Substitutions in a nanobody directed at a Planctomycetota RNase regulator domain

The nanobody covered a surface of the regulator of ribonuclease activity B domain-containing protein from Planctomycetota that was formed by several strands, flanking helices and the C-terminal tail. All structures and outcomes below were computed rather than measured, and real binding may differ.

The target sequence was: MQFPSDENGDVLRSMFESGMDLTAAYDIDFEHIFPDLQSAERMCERTAPLGHHPELRELNEPDYTRQGFYYEVRVCVRIVPTHADITRLEQELGHLAESCGGQADGWGVLQD

The starting nanobody (VHH), 112 residues long, was: EVQLVESGGGLVQAGGSLRLSCVASGITIGIFGMAWYRQPPGNERDWVATISRSITSYADSVKGRFTVSRDNAKNTLYLQMNSLEPEDTATYYCWDRSTSIWGQGTLVTVSS

The predicted pose of the binder on its target:
């Protein structure tokens, strides 16, 4: 299986080489960071109609709070993790986060 | 299970350099926030550096001397430590924010 040579392609290659079946669906978490509770709540409000499962939490780590980020919204999506679909969804959710005053901060999966 | 394994620690003279590695093993990690912490002998664990999809940040005490980086294809986090000083002596830990898992640590001793 071949992967594009970008950061998402590198992560997918690492998943494949670790033994994951990339033709199966996984619960993929997309992370977004926000400066305040109101911005994070707007993100949750805008993702719920899309059928996604947003989860909001407070950031207390000094590395994030020193940068002005105090909240995180994790959006969990069950999909088959193709490079095209991961990249599209990361961009779509990232644009949504930006419209709420935040930004995307990564994605991944924990799977047995 | 997901595990983080640090390596690259050792004894080095002041002014020297070391490169620490943290290899994530187990099922999957992705592009989430990861950090280096250190625990000097007899002291609390202190934050050193963080890298995520959107954030790269350093504690003031190491800024300009240490560089954090990652290789997503190898699922590996790095800390390049230059211009080492005796006060950098500590056990260095990597930490994965998405799982809250700590590595077991690697000892760095800087002699005068």
């Amino acid at each position: 299986m071949q992967f594009p040579s970008d950061e998402n392609g590198d992560v997918l290659r690492s998943m494949f080489e670790s033994g994951m079946d990339l033709t199966a669906a996984y619960d993929i978490d997309f992370e977004h960071i926000f400066p305040d509770l109101q911005s994070a709540e707007r993100m949750c409000e805008r993702t719920a109609p899309l059928g996604h499962h947003p989860e909001l939490r407070e950031l207390n780590e000094p590395d994030y709070t020193r940068q002005g980020f105090y909240y995180e919204v994790r959006v969990c999506v069950r999909i088959v993790p193709t490079h095209a679909d991961i990249t599209r969804l990361e961009q779509e959710l990232g644009h949504l986060a930006e419209s709420c005053g935040g930004q995307a901060d990564g994605w991944g999966v924990l799977q047995d | 299970e997901v595990q983080l394994v640090e390596s690259g620690g050792g004894l080095v003279q002041a002014g020297g350099s070391l490169r620490l590695s943290c290899v994530a093993s187990g099922i999957t990690i992705g592009i989430f926030g990861m950090a280096w912490y250190r625990q000097p002998p007899g002291n609390e664990r202190d934050w050193v550096a963080t890298i995520s999809r959107s954030i790269t940040s350093y504690a003031d005490s190491v800024k300009g001397r240490f560089t954090v980086s990652r290789d997503n294809a190898k699922n590996t986090l790095y800390l390049q430590m230059n211009s080492l000083e005796p006060e950098d002596t500590a056990t260095y830990y990597c930490w994965d924010r998405s799982t809250s898992i700590w590595g077991q640590g690697t000892l760095v001793t800087v002699s005068s």

Residues were numbered sequentially along each chain, not by an antibody scheme. Every substitution was made in the binder, and each mutant was built on and compared with the reference, the best design up to that point.

S98R, in CDR3, likely left complex formation unaffected. The serine had only grazed target R74, whereas the arginine formed a salt bridge with target D29, lay against V109 and L110, and hydrogen-bonded to the V109 backbone. These added contacts brought no evident benefit, and the starting design remained the reference.

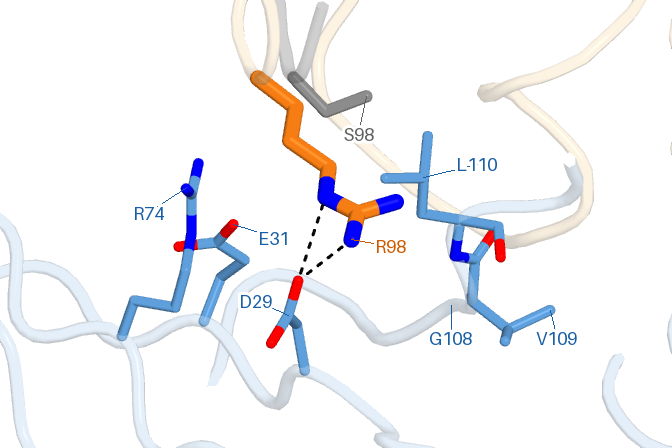
S98R near target D29, R74, V109 and L110, with the old side chain in gray, the new one in orange and target residues in blue. Throughout, dashed lines are the polar contacts of just the one model drawn; the text counts only contacts that most of the models share.

F32K/S52G gave a binder predicted to be looser than the reference. In CDR1, the phenylalanine had covered target D29, E31, W107 and G108, of which lysine retained only G108, forming no salt bridge with either acid. In CDR2, glycine removed the hydroxyl that had bonded to target D105. Either loss could have been responsible.

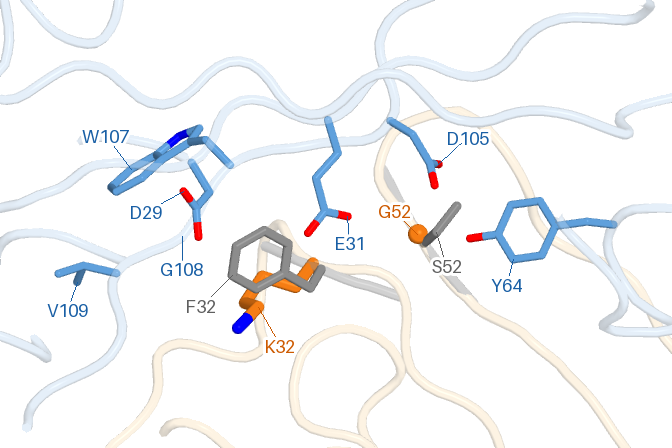
F32K/S52G with target D29, E31, D105, W107 and G108.

According to the model, F32V/S54R probably impaired recognition of the target. The short valine reached only target W107. In CDR2, arginine gave up the serine's side-chain hydrogen bonds to target Q103 and D105, although it kept the backbone bond to D105 and added one to the A104 backbone. The two effects could not be separated.

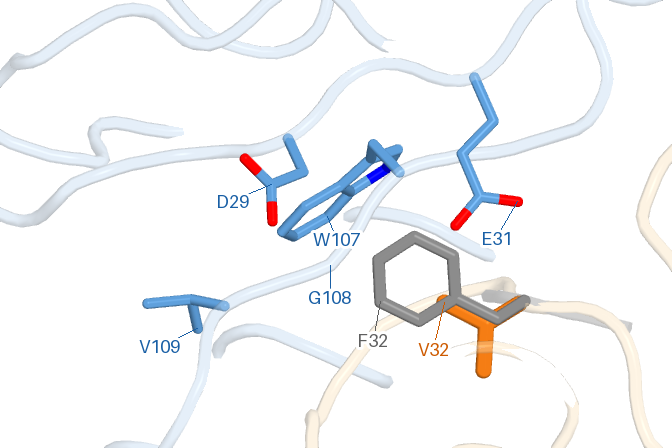
F32V with target D29, E31, W107 and G108.

With I55N, the predicted affinity held steady. This CDR2 isoleucine had rested against target I33, Y64, Q67 and F69, while asparagine made a hydrogen bond to Q67, as did binder S57. Polar contacts at this partly polar site may have offset the lost hydrophobic ones. The reference was unchanged.

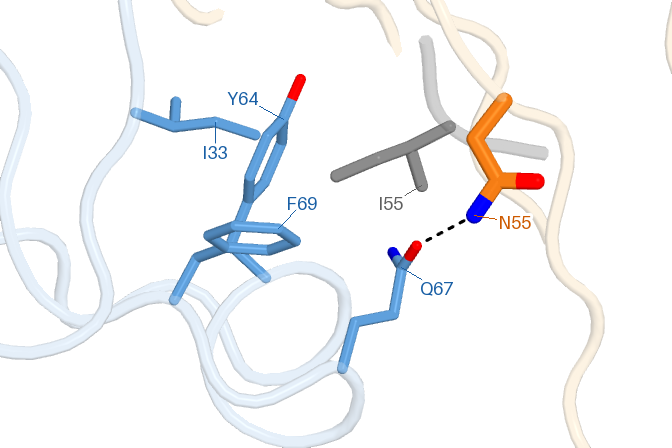
I55N with target I33, Y64, Q67 and F69.

I31P, in CDR1, seemed to hurt binding in the prediction. Isoleucine had touched target E7 and V11 while its backbone paired with that of W107. Proline lay against target G106 and W107 but lost both helix contacts and the backbone bond. Its lack of an amide hydrogen probably made it a poor fit for such pairing.

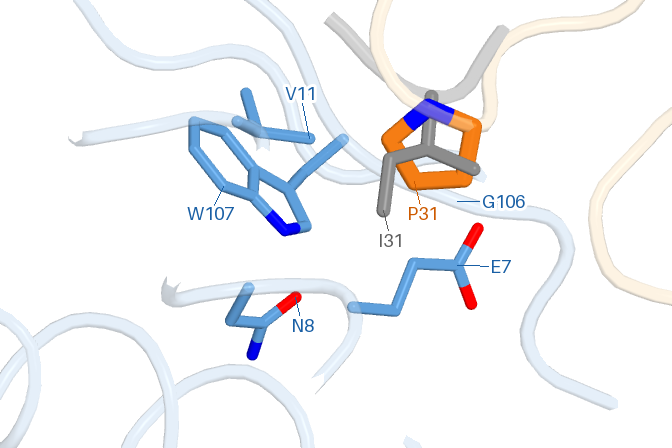
I31P with target E7, V11, G106 and W107.

The R53W variant lost predicted affinity. The CDR2 arginine had formed salt bridges with target E7 and E90 and a hydrogen bond with N8. Tryptophan still contacted target E7, D105 and G106 but replaced none of those polar bonds, suggesting that this acidic patch needed charge more than bulk.

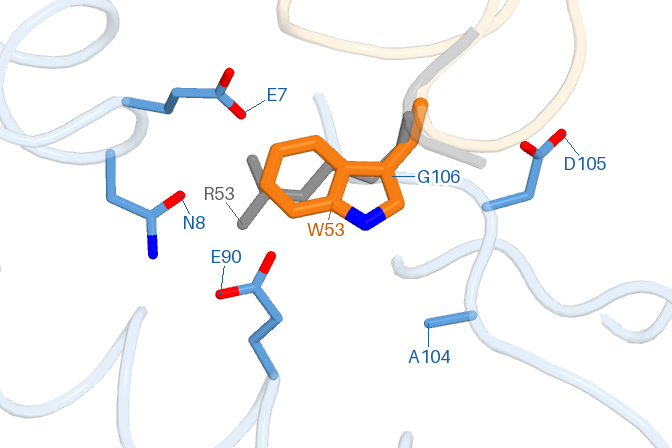
R53W with target E7, N8, E90, D105 and G106.

I55F likely favored complex formation, and it became the reference. Phenylalanine gave up target I33 and F69, kept Y64 and Q67, and added D63. Since asparagine had also been tolerated, the contacts with I33 and F69 appeared dispensable, and a flat ring may simply have fitted the helical segment around Y64 better.

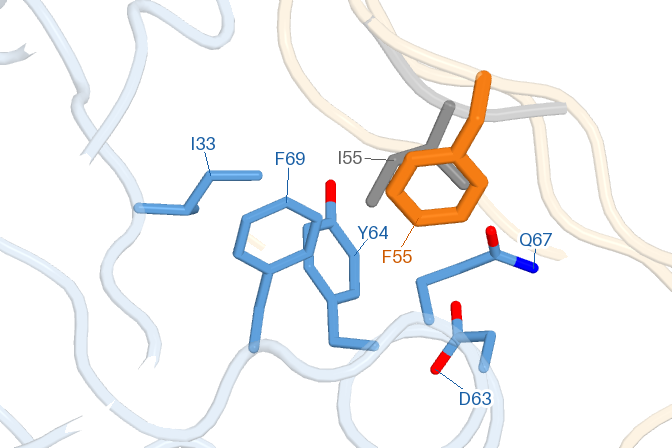
I55F with target I33, D63, Y64, Q67 and F69.

I31L/S98L produced a binder expected to be tighter than the reference, and both substitutions were carried forward. Leucine 31 preserved the contacts with target E7 and V11 and the backbone pairing with W107, and now also leaned on W107. Leucine 98 kept a backbone bond to target R74 while reaching D29, G108 and V109. Both extended nonpolar contact with the same target strand, but neither was tested alone.

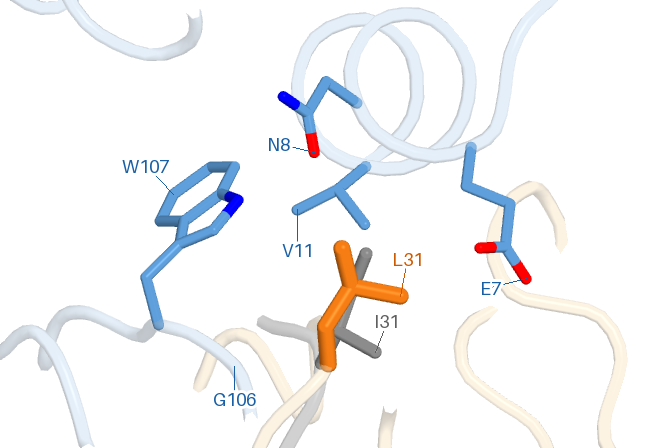
I31L with target E7, V11 and W107.

In the model, T28W probably left recognition intact. The CDR1 threonine had touched target M15, whereas tryptophan spread over S14, M15, S18, M20 and V109 and gained a backbone bond with V109. The contacts did not explain why this larger footprint brought no gain, and threonine was retained.

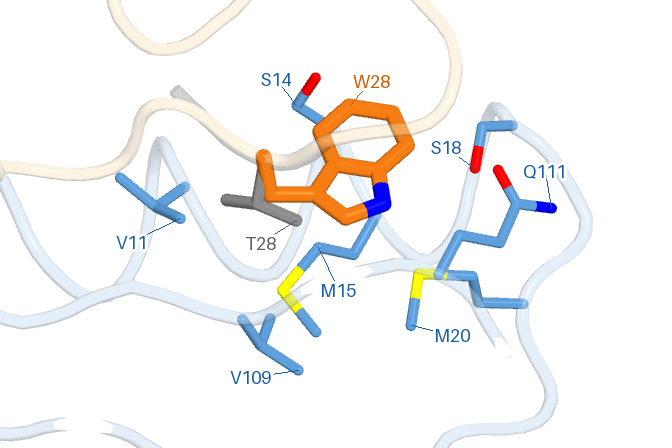
T28W with target S14, M15, S18, M20 and V109.

When the binder was modified by G26Y/G30Y/T99Y, its predicted affinity fell. In CDR1, tyrosine 26 lost the glycine's faint contact with target Q111, and tyrosine 30 merely brushed W107. In CDR3, tyrosine 99 kept target L110, added V109 and hydrogen-bonded to D29 and the G108 backbone. Binder R97 meanwhile exchanged its salt bridge to target E61 for one to D105. Replacing flexible glycines may have strained CDR1, although no single cause was isolated.

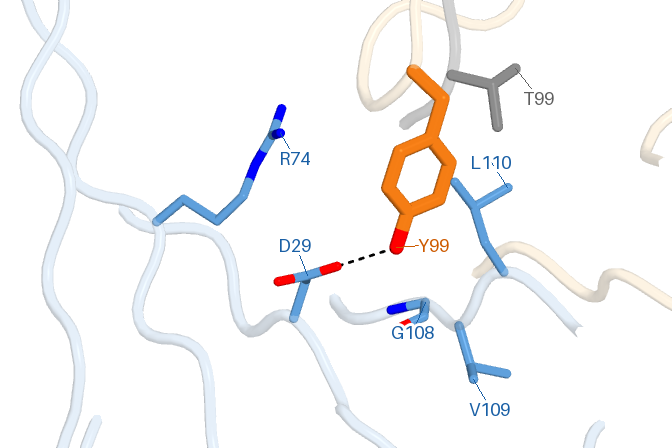
T99Y with target D29, G108, V109 and L110.

G26E/F32L/T50I appeared detrimental to modelled binding. Glutamate 26, like glycine, scarcely met target Q111. Leucine 32 gained target G106 but lost D29, R74 and a backbone bond with W107. In CDR2, isoleucine 50 lay against target D63 and Y64 but could not make the threonine's hydrogen bond to D63, which binder Y37 now bonded instead. The losses at 32 and 50 were both plausible causes.

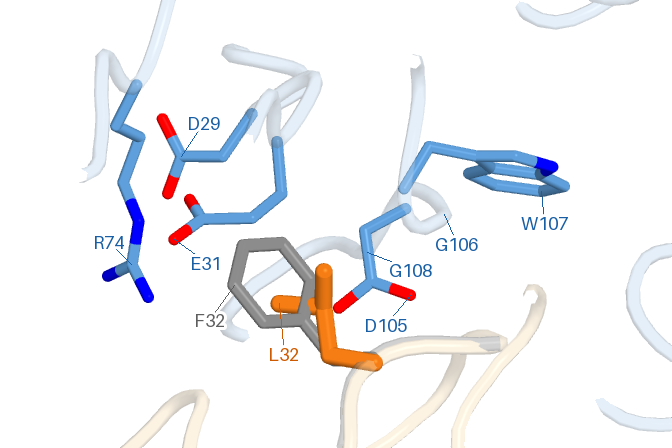
F32L with target D29, E31, R74, G106, W107 and G108.

The T28A/G30S/S54N variant was computed to lose affinity. Alanine 28 still touched target M15, and serine 30 remained as peripheral as the glycine. The clearest change was at 54, where asparagine traded the hydrogen bonds to target Q103 and D105 for one to the A104 backbone. That exchange offered the likeliest explanation, though not an isolated one.

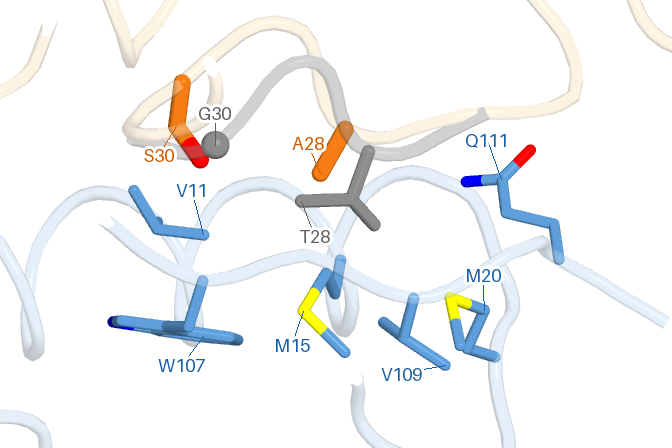
T28A/G30S with target V11, M15 and W107.

I27Q/L31F/S54Y likely disfavored complex formation strongly. In CDR1, glutamine 27 turned a marginal contact with target Q111 into a backbone bond. Phenylalanine 31 kept target E7 and the backbone pairing with W107 but no longer nestled against V11 or W107. Tyrosine 54 lay over target A104 and D105 without the serine's hydrogen bonds. Binder F32 also left target D29 and E31, so the bulkier residues may have displaced the loops.

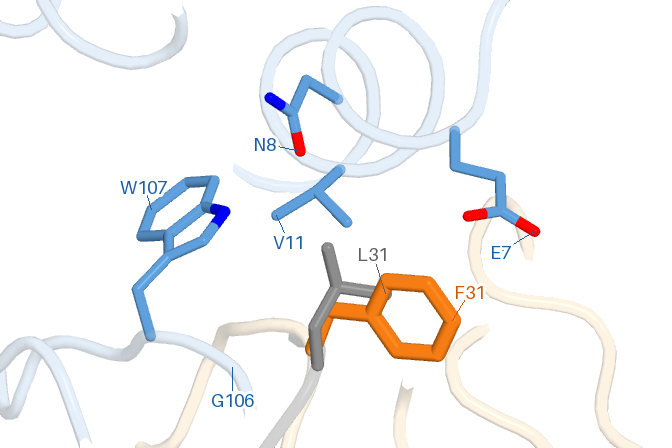
L31F with target E7, V11 and W107.

L31G/F32L yielded a binder predicted to be looser than the reference. Both positions kept their backbone bonds with target W107, but glycine lost the side-chain contacts with E7, V11 and W107, and leucine again lost D29 and R74. Backbone pairing alone thus seemed insufficient for this part of CDR1.

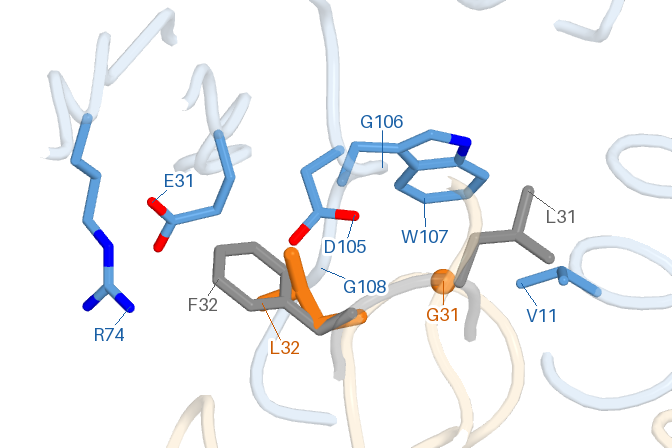
L31G/F32L with target V11, E31, R74, W107 and G108.

By the model's account, G26R/I27L/L98R probably enhanced recognition, and this mutant became the reference. Positions 26 and 27, previously only skimming the target's tail, now formed backbone hydrogen bonds with Q111, while binder I29 settled against target S14 and M15 and paired with the V109 backbone. Arginine 98 left target G108 and V109 for L110 and a salt bridge with D29, despite lying near the like-charged R74. Because arginine 98 had earlier been neutral, the reseating of CDR1 was the more plausible source of the gain, although the background had changed.

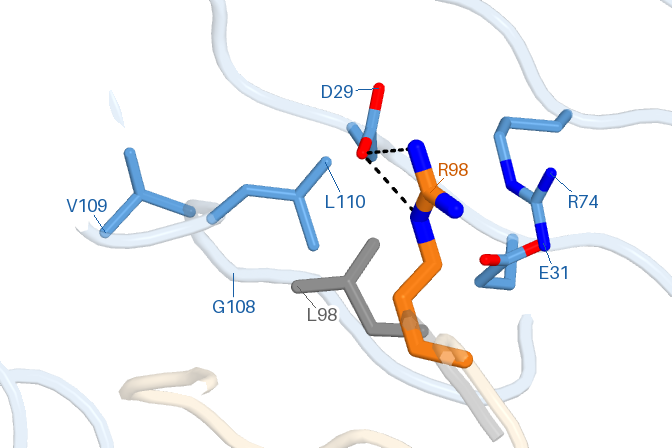
L98R with target D29, R74, V109 and L110.

On modification by R26T/S54K, the predicted affinity fell sharply. Threonine 26 lost the backbone bond to target Q111, and binder L27 lost one as well. Lysine 54 only rested on target A104, forfeiting the serine's bonds to D105 without forming a salt bridge. Two separate attachment points had apparently been weakened together.

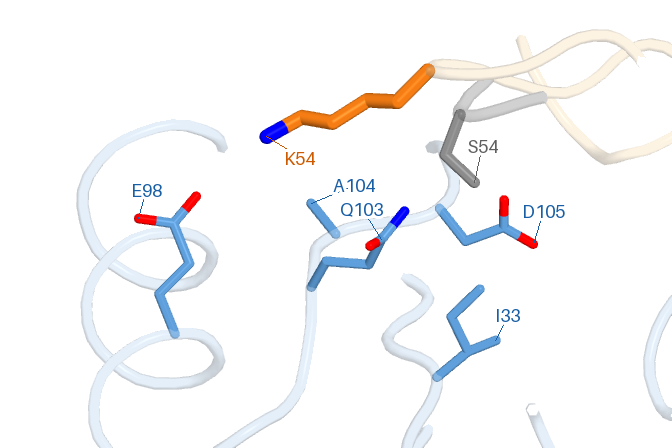
S54K with target Q103, A104 and D105.

F55P/R97Y seemed to hurt predicted binding severely. Proline hardly reached target Q67, where phenylalanine had covered D63, Y64 and Q67. In CDR3, arginine 97 had formed salt bridges with target E61 and E72 and a hydrogen bond with Y64, despite the nearby R57. Tyrosine touched E61 and Y64 and bonded to D63, but offered no charge. Both substitutions thus eroded contact around Y64, and some CDR1 bonds to target Q111 also disappeared.

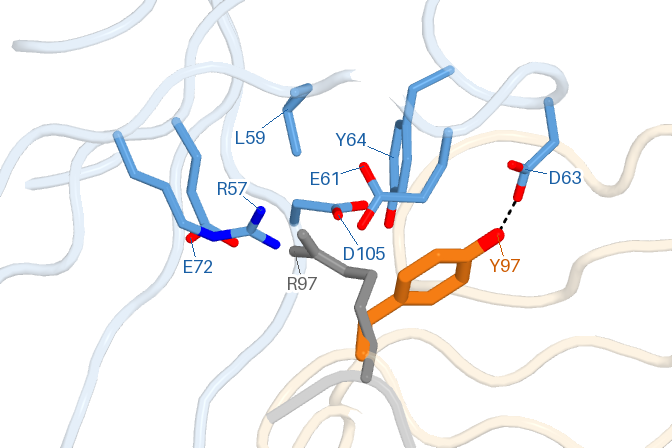
R97Y with target R57, E61, D63, Y64 and E72.

The F32A/R97L variant lost much of its predicted affinity. Alanine made only glancing contact with the strands that phenylalanine had covered. Leucine stayed against target E61 and Y64 but, like tyrosine, could form no salt bridges. The CDR1 bonds to target Q111 were lost too, and the share of each substitution remained unknown.

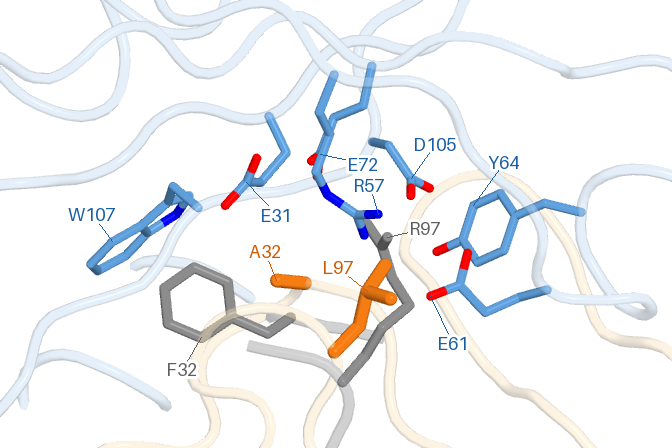
F32A/R97L with target E31, E61, Y64, E72 and W107.

F32L alone likely disfavored complex formation. Leucine kept target E31, W107 and G108 and gained G106, but lost D29 and V109. This comparison isolated position 32 and suggested that the broad ring spanned the neighboring strands better than a smaller side chain could, consistent with every earlier replacement there.

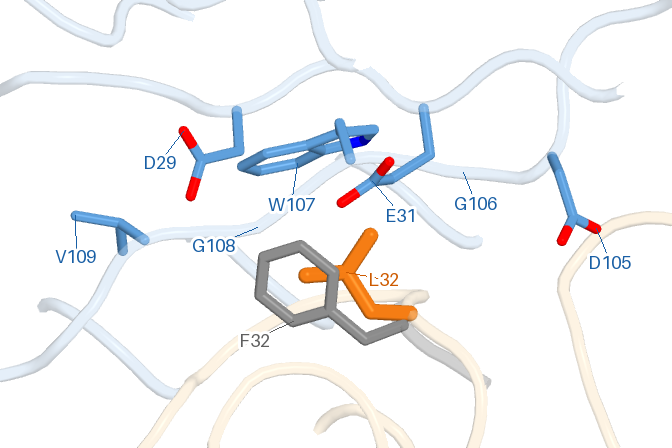
F32L with target D29, E31, G106, W107, G108 and V109.

The best design overall carried G26R/I27L/I31L/I55F/S98R relative to the start. It was predicted to bind far better than the starting nanobody, and its interface was modelled with confidence.

Its sequence was: EVQLVESGGGLVQAGGSLRLSCVASRLTIGLFGMAWYRQPPGNERDWVATISRSFTSYADSVKGRFTVSRDNAKNTLYLQMNSLEPEDTATYYCWDRRTSIWGQGTLVTVSS

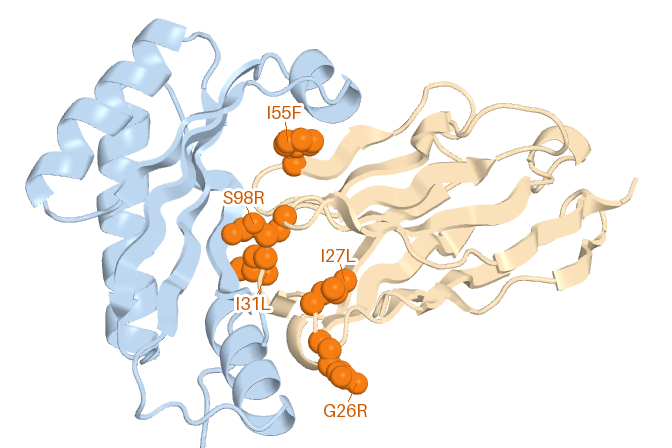
The final complex, with the target in pale blue, the binder in pale orange and side chains differing from the start as orange spheres.

Taken together, the predictions favored a CDR1 whose backbone paired with target W107, V109 and Q111, with an aliphatic residue such as leucine at 31 against target V11 and phenylalanine at 32 across the strands. In CDR2 they favored arginine at 53 for target E7 and E90, and phenylalanine at 55 beside target Y64. Small hydroxyl residues at 50, 52 and 54, bonded to target D63 and D105, and arginine at 97, bridging target E61 and E72, also appeared preferable, although these were only replaced in combination with other changes.

Position 98 accommodated leucine or arginine, and extra contacts from tryptophan at 28 brought no predicted advantage. The changes to avoid were proline at 31, a smaller or non-aromatic residue at 32 and loss of the charge at 53, and, less certainly, glycine or an aromatic residue at 31, anything larger than serine at 54 and loss of the charge at 97.